# Fitting a minibinder to the LexA repressor

The starting design is a 71-residue minibinder with two strands and three helices. Its second strand pairs with a strand of the LexA repressor, while its helices rest on the surrounding surface. All structures here are computed, and every effect on binding is a prediction drawn from them, not a measurement.

Target sequence: MKTLGQRLKYLRKLKKYTQVTLGKAIGVTGVTVGYWEKDLNEPGGKALSKLARALNTTENYLLYGKNPGSVIPINNSNIRFIPLLTWEEAISFTKNGGYEMPNQEKVIPDFVSASPKAFCVRIDDDTMVNPYGEPSIPKGAIITIDPLDEPTNGKIVAAIISDNLSNPPRSIMMVKKLVIDGLNSYLMPLNPRYDKILITDSCEIIGTVRGVHFEL

Starting design: GILLPLAGPNGWLTLQFVEEEVIREFPEEILEDLKYAYEMVKERSGNEEVLRILSRNIEYVERIIAEKRAQ

Backbone model:
Amino acid sequence: MKTLGQRLKYLRKLKKYTQVTLGKAIGVTGVTVGYWEKDLNEPGGKALSKLARALNTTENYLLYGKNPGSVIPINNSNIRFIPLLTWEEAISFTKNGGYEMPNQEKVIPDFVSASPKAFCVRIDDDTMVNPYGEPSIPKGAIITIDPLDEPTNGKIVAAIISDNLSNPPRSIMMVKKLVIDGLNSYLMPLNPRYDKILITDSCEIIGTVRGVHFEL
Amino acid sequence: GILLPLAGPNGWLTLQFVEEEVIREFPEEILEDLKYAYEMVKERSGNEEVLRILSRNIEYVERIIAEKRAQ
């Protein structure tokens, strides 16, 4: 049997809050959030309303488990937009330290609450198409890359690989799964038809993929 | 991991990555959200590529639920 506390914990973990950071977002202590998650007491009406806003959910979901928990209502007016860059523009933006974003006509709504340095790109290959499992990112999908999201083992990351021996020097950006195996790290395609790539000094991991976007 | 849907303003669907640990702790909640998004996409556009992604994630989470019930 699922409880308010269990639904609260579910959404908190989806939004990557600790009990302390969620508490800070709604004006209570992390201990208070912990008591709610253990079903030791219940949030009052004002706290419940703040929880629903911070977690992008409804009070009815938190109270009763009614309707989906994670699906954002259409009329959320506080959504900012993330610029859609070409791969070349993304490389240039990353190499200038994320200081100056290129002018963009296409923008993507930010449902993942990415950092101000986040940008979107369109995947133009099938290296992340997994025919046998999940996750899978199809060719043509738009993704959000967040340079301020820490890349850890198992995450989908963006990396720049530089060839400074060529004339002129060149760089490419790619998106793969980060796999850390003892002393070695790899960029692993989700598509098993492609080989993993050993991460060497020529490779810089520049951020984490936060979301995949589809125009309906 | 899986791609869990977040709906948005007219004409967009955003999917977020969910870690395996979270999936295994909350598979029923995730399944409900996935099924809701499947029906929403089916009704709004019928985008077959997105429906395939959602279906595969639904099947994955259903297997996790089945594993837990067989314990």
């Amino acid at each position: 049997m699922k409880t308010l506390g269990q639904r609260l914990k579910y959404l908190r973990k989806l939004k990557k809050y600790t009990q302390v950071t969620l508490g800070k977002a709604i004006g209570v202590t992390g201990v208070t959030v912990g008591y709610w998650e253990k079903d030791l007491n219940e949030p009052g009406g004002k706290a419940l309303s703040k929880l629903a806003r911070a977690l992008n959910t409804t009070e009815n979901y938190l109270l009763y488990g009614k309707n989906p928990g994670s699906v954002i209502p259409i009329n959320n007016s506080n959504i900012r937009f993330i610029p859609l860059l070409t791969w070349e523009e993304a490389i240039s933006f990353t190499k200038n330290g994320g200081y100056e974003m290129p002018n963009q006509e296409k923008v993507i709504p930010d449902f993942v609450s990415a950092s101000p340095k986040a940008f979107c790109v369109r995947i133009d290959d099938d290296t992340m198409v997994n025919p046998y499992g999940e996750p899978s990112i199809p060719k043509g999908a738009i993704i959000t890359i967040d340079p301020l999201d820490e890349p850890t083992n198992g995450k989908i990351v963006a990396a720049i690989i530089s060839d400074n021996l060529s004339n002129p020097p060149r760089s490419i950006m790619m998106v793969k799964k980060l796999v850390i195996d003892g002393l070695n790290s790899y960029l692993m395609p989700l598509n098993p038809r492609y080989d993993k790539i050993l991460i060497t000094d020529s490779c810089e991991i520049i951020g984490t993929v936060r979301g995949v976007h589809f125009e309906l | 991991g899986i791609l869990l849907p977040l709906a948005g303003p007219n004409g967009w669907l955003t999917l977020q990555f969910v870690e395996e640990e979270v999936i295994r702790e909350f598979p029923e909640e995730i399944l409900e959200d996935l099924k809701y998004a499947y029906e929403m996409v089916k009704e709004r556009s019928g985008n077959e590529e997105v429906l395939r992604i959602l279906s595969r994630n639904i099947e994955y989470v259903e297997r996790i639920i089945a594993e837990k019930r067989a314990q």

Residues belong to the binder unless marked as the target's. Gly11, Leu13 and Leu15 form backbone hydrogen bonds with target Leu216, Phe214 and Val212, respectively. Trp12 and Phe17 cover largely hydrophobic patches, and Glu25 forms salt bridges with target Lys9 and Lys13. Each trial alters the template, the best design so far.

## The strands and their surroundings

What happens with arginine in place of Phe17 and asparagine in place of Phe26?

Prediction: a large loss. Phe17 lies against target Pro135, Ile137, Ile156, Val209 and Val212. Arginine gives these up and brings its positive charge near target Lys16, while Asn26 leaves target Lys9 and Tyr10. Lost packing and repulsion probably both contribute.

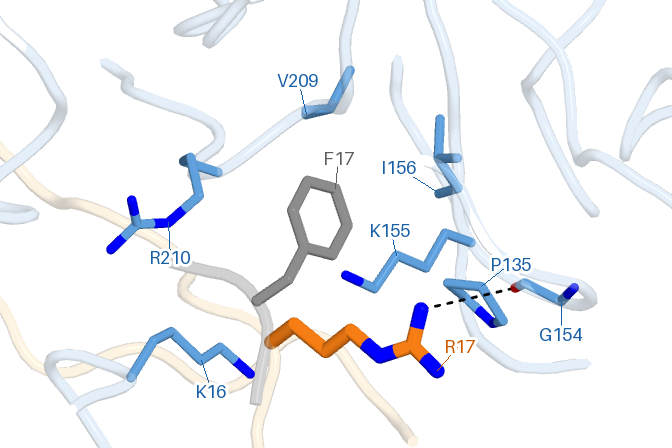
Arginine (orange) in place of Phe17 (gray), with target Lys16, Pro135 and Ile156 (blue). In every panel, a dashed line is a polar contact in that particular model; the discussion ignores those that don't recur across predictions.

What about alanine in place of Gly8, valine of Pro9, glycine of Asn10 and valine of Gln16?

Prediction: this is expected to be a stronger binder, and it becomes the template. Val9 touches target Phe111 as proline does, and the others make little or no contact, so their contacts leave the gain unexplained. Valines in strands and glycine in the turn may favor the hairpin's shape.

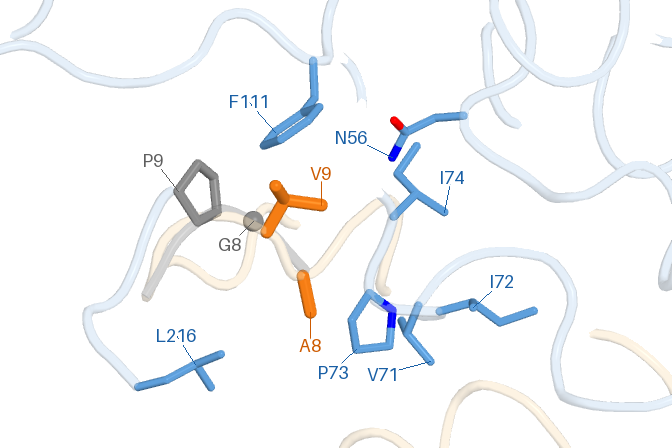
Valine in place of Pro9 and alanine in place of Gly8, with target Ile72 and Phe111.

How does histidine in place of Leu6 fare, with arginine in place of Leu13?

Prediction: much weaker binding. His6 keeps target Leu14 and Phe111 but loses target Lys15 and Val112. Arg13 preserves the strand pairing and still touches target Leu216. Polar side chains may suit these greasy neighbors poorly.

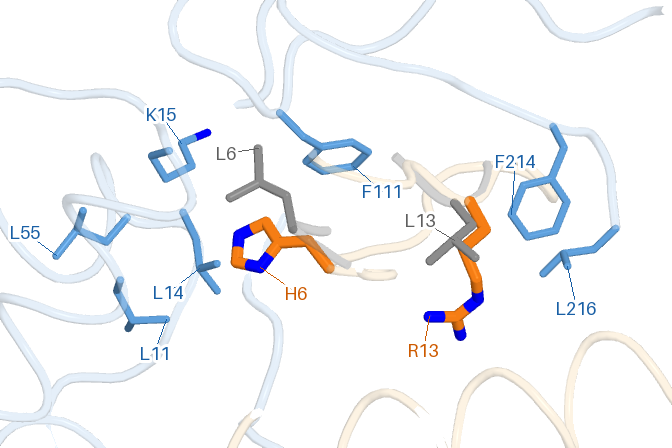
Histidine in place of Leu6 and arginine in place of Leu13, with target Leu14, Phe111 and Leu216.

What follows from phenylalanine in place of Ala7, lysine of Val9, valine of Leu13 and asparagine of Asp33?

Prediction: a loss. Phe7 reaches target Lys15 and Ile74 but drops a backbone hydrogen bond to target Ser70, and Lys9 leaves target Phe111. Val13 keeps leucine's contacts. Asn33 loses aspartate's hydrogen bonds to target Tyr10, Gly69 and Ser70, plausibly part of the cost.

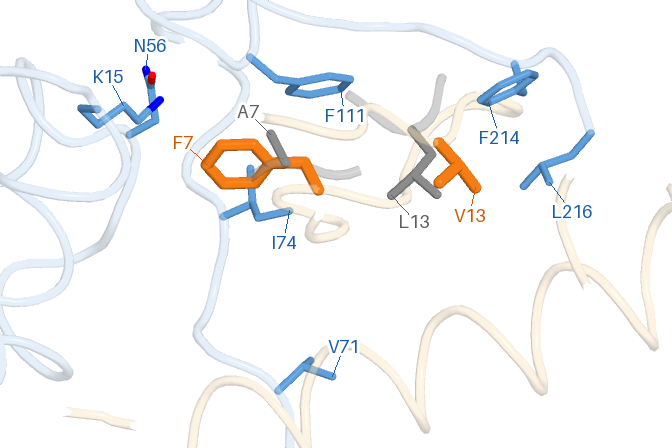
Valine in place of Leu13 and phenylalanine in place of Ala7, with target Ile74, Phe111 and Leu216.

And threonine in place of Leu6, serine of Glu25, tyrosine of Glu28 and leucine of Val50?

Prediction: a far weaker binder. The small, polar Thr6 loses leucine's packing, including against target Leu14 and Phe111, and Ser25 cannot form the salt bridges. These seem likelier causes than Tyr28, which makes no steady contact, or Leu50, which still meets target Phe214.

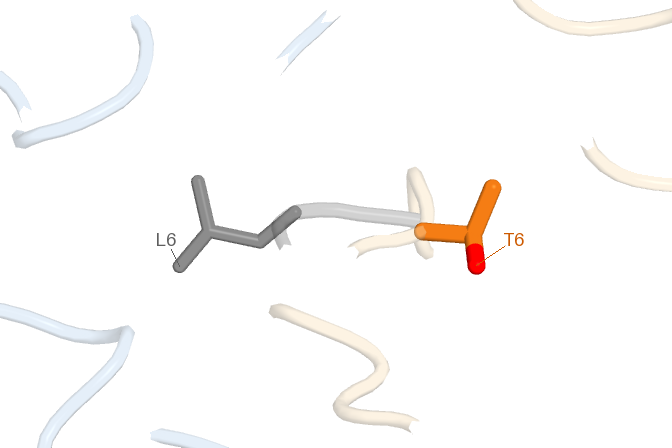
Threonine in place of Leu6, with the old binder laid onto the new pose and no target residue near enough to draw.

What comes of leucine in place of Pro5, tyrosine of Ala7, phenylalanine of Trp12 and glycine of Arg56?

Prediction: the loss is large. Positions 5 and 7 lose their hydrogen bonds to target Ser70, and Phe12 retains only target Ile108 and Glu215. Gly56 gives up a salt bridge to target Glu134 and hydrogen bonds to the adjacent backbone. No single mutation can be blamed.

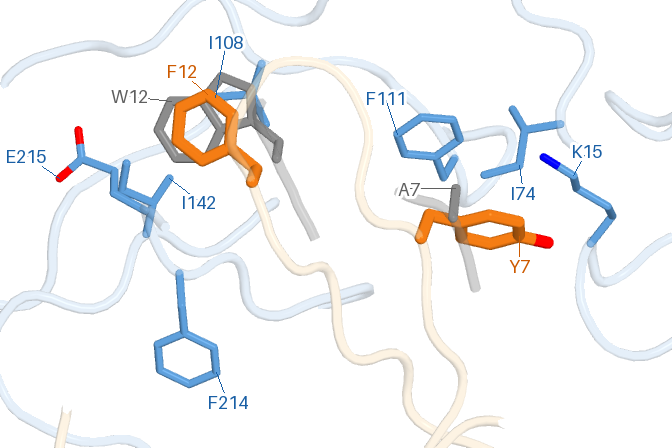
Phenylalanine in place of Trp12 and tyrosine in place of Ala7, with target Ile108, Phe111 and Glu215.

## Along the pairing strand

What does tyrosine in place of Phe17 do, alongside tryptophan in place of Met40?

Prediction: binding weakens greatly. Tyr17 keeps target Pro135 but loses target Ile137, Ile156 and Val212, suggesting that this nonpolar patch accommodates a hydroxyl poorly. Trp40 still touches target Leu216, though its bulk may also matter.

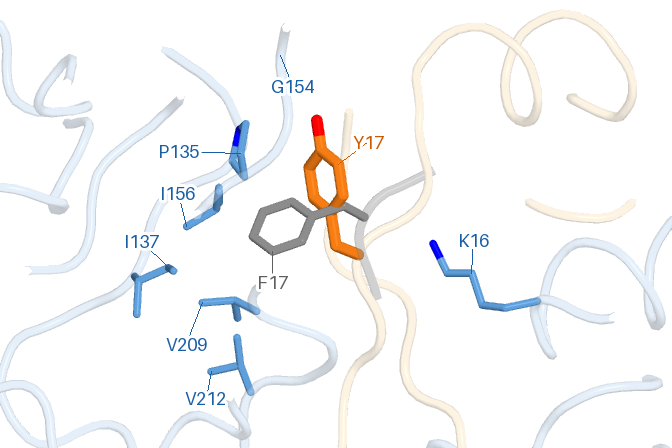
Tyrosine in place of Phe17, with target Pro135, Ile137, Ile156 and Val212.

What about lysine in place of both Leu3 and Leu15, proline of Leu13 and phenylalanine of Tyr36?

Prediction: a large loss. The binder cannot be placed reliably, so its new contacts are unknown. Proline lacks the backbone hydrogen used in strand pairing, and the lysines would put charges against target Val212 and Phe214. Either could disrupt the interface.

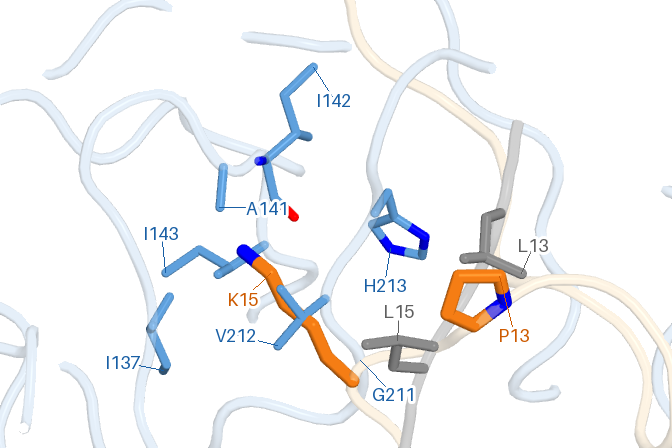
Lysine in place of Leu15 and proline in place of Leu13, laid onto the earlier pose, with target Val212 and His213.

How does the template respond to glycine in place of both Ala7 and Leu13, valine of Thr14 and leucine of Glu32?

Prediction: the variant is expected to be a much weaker binder. Gly13 keeps its backbone bond but loses target Leu216, Val14 cannot hydrogen-bond to target His213, and Gly7 loses target Ser70. Position 32 remains peripheral. The glycines may also loosen the strands.

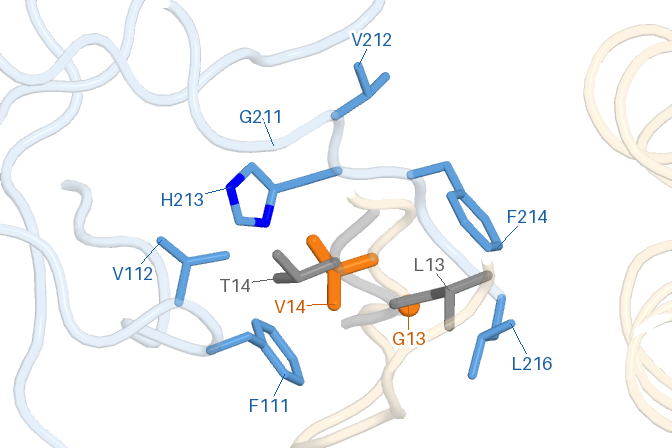
Valine in place of Thr14 and glycine in place of Leu13, with target His213, Phe214 and Leu216.

What happens with isoleucine in place of Leu6 and tyrosine in place of Trp12?

Prediction: a gain, and both mutations enter the template. Ile6 keeps only target Phe111. Tyr12 holds target Ile108, Ile142 and Glu215 but releases target Pro109, His213 and Phe214. Shrinking contacts do not explain the gain, though isoleucine's preference for strands might contribute.

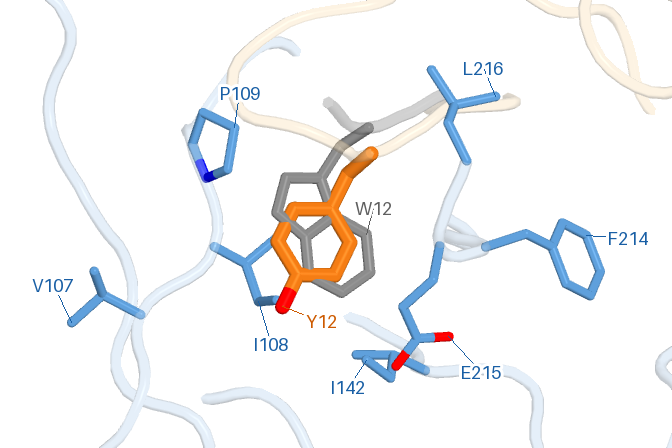
Tyrosine in place of Trp12, with target Ile108, Ile142 and Glu215.

And lysine in place of Ile2, tyrosine of both Gly11 and Leu13, and isoleucine of Leu15?

Prediction: far weaker binding. Lys2 slips away from target Glu134 and Ile6 loses target Phe111, yet the strand pairing survives and Tyr11 adds contact with target Ile74. These shifts hardly account for so large a loss.

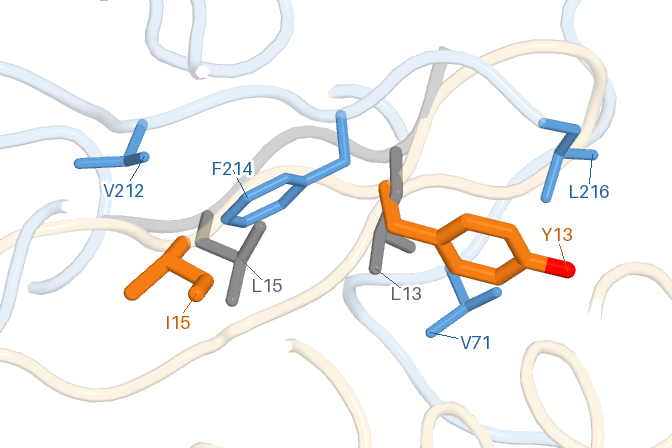
Tyrosine in place of Leu13 and isoleucine in place of Leu15, with target Val212, Phe214 and Leu216.

## Around target Leu216 and Phe111

What follows from serine in place of Gly1, valine of Leu4, leucine of Met40 and lysine of Arg44?

Prediction: a stronger binder, which becomes the template. Leu40 settles against target Leu216, which methionine only grazes in the preceding template, and Lys44 keeps its contact there. Ser1 stays marginal, and Val4 loses target Leu14. Better hydrophobic packing at position 40 is a possible cause, untested alone.

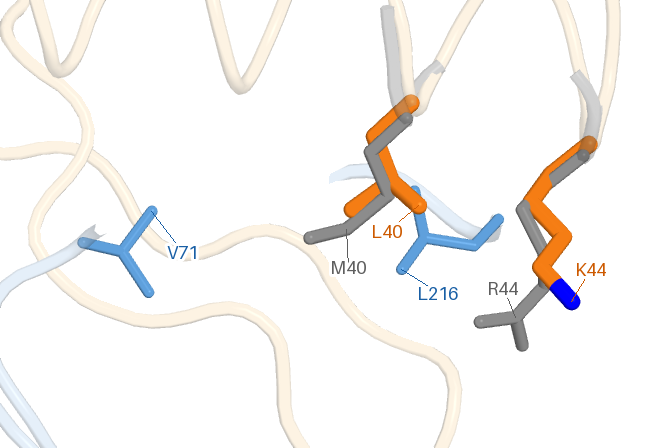
Leucine in place of Met40 and lysine in place of Arg44, with target Val71 and Leu216.

How does phenylalanine in place of Ile6 fare, with arginine in place of Tyr60?

Prediction: essentially no change, so the template stays. Ile6 now touches target Leu14 and Phe111, and phenylalanine adds target Lys15 and Asn56. Arg60 merely brushes target Glu134, while Glu25 loses its salt bridge to target Lys13. Position 6 appears to accept several hydrophobic shapes.

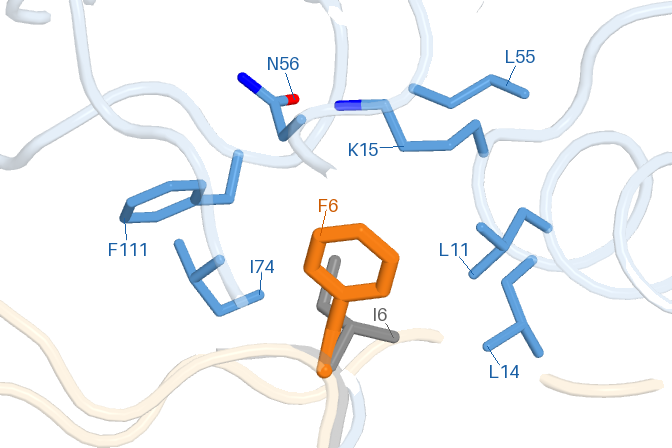
Phenylalanine in place of Ile6, with target Leu14, Lys15, Asn56 and Phe111.

What comes of tryptophan in place of Thr14, phenylalanine of Leu15, asparagine of Ser45 and methionine of Val50?

Prediction: a loss. Trp14 gains contact with target Pro109 and Phe111 but forfeits the hydrogen bond to target His213, while the other three keep their partners. The missing bond or the added bulk may be responsible.

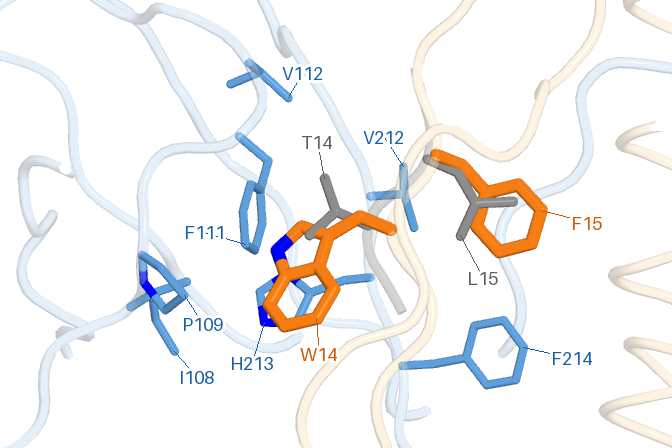
Tryptophan in place of Thr14 and phenylalanine in place of Leu15, with target Phe111, His213 and Phe214.

What about glycine in place of Ser1, phenylalanine of Ala7, isoleucine of Val16 and lysine of Leu40?

Prediction: weaker binding is expected. Gly1 changes little and Ile16 gains target Leu14, but Phe7 leaves target Phe111 and Lys40 leaves target Leu216. The lost hydrophobic contacts may outweigh the new one.

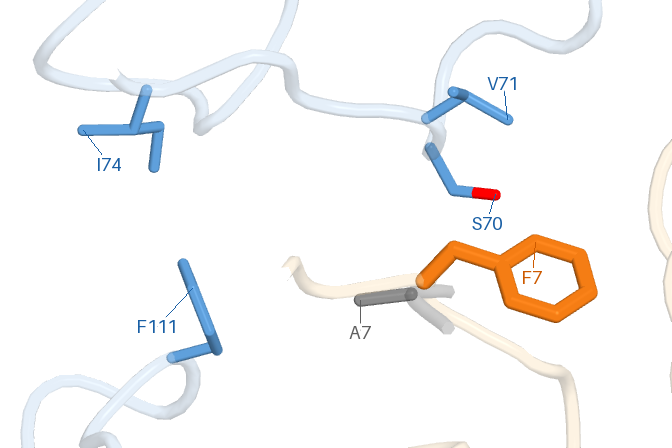
Phenylalanine in place of Ala7, with target Ser70, Val71 and Phe111.

## The whole interface

The best design is the template carrying Ser1, Val4, Ile6, Ala8, Val9, Gly10, Tyr12, Val16, Leu40 and Lys44. Its interface is confidently modelled, and it is expected to be a far stronger binder than the starting design.

Final design: SILVPIAAVGGYLTLVFVEEEVIREFPEEILEDLKYAYELVKEKSGNEEVLRILSRNIEYVERIIAEKRAQ

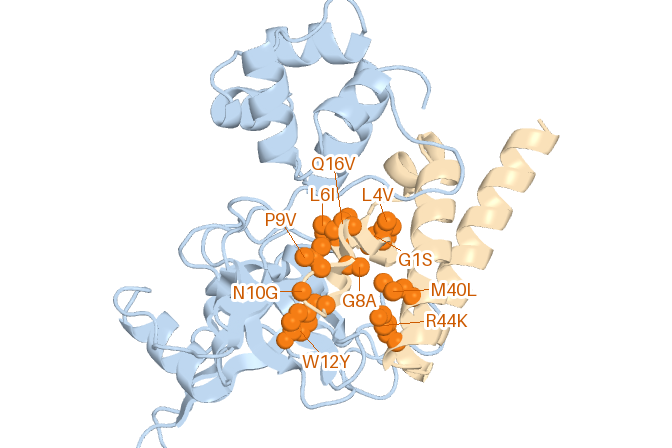
The final complex, with the target pale blue, the binder pale orange and side chains that differ from the start as orange spheres.

Because every trial combines mutations, lessons about single positions are inferences. The predictions favor a strand paired through Gly11, Leu13 and Leu15, with the leucines against target Leu216 and Phe214 and the Thr14 hydroxyl bonded to target His213. They favor an aromatic ring at 12, tyrosine in the best design, and nonpolar phenylalanine at 17. Around this strand, they prefer hydrophobic side chains at 6, 9 and 40, alanine at 7, and the charged Glu25, Asp33 and Arg56 facing their polar partners.

Predicted losses accompany charge or polarity at the hydrophobic sites, proline or glycine at 13, and aromatic bulk at 7 or 13 to 15, so these are the changes to avoid.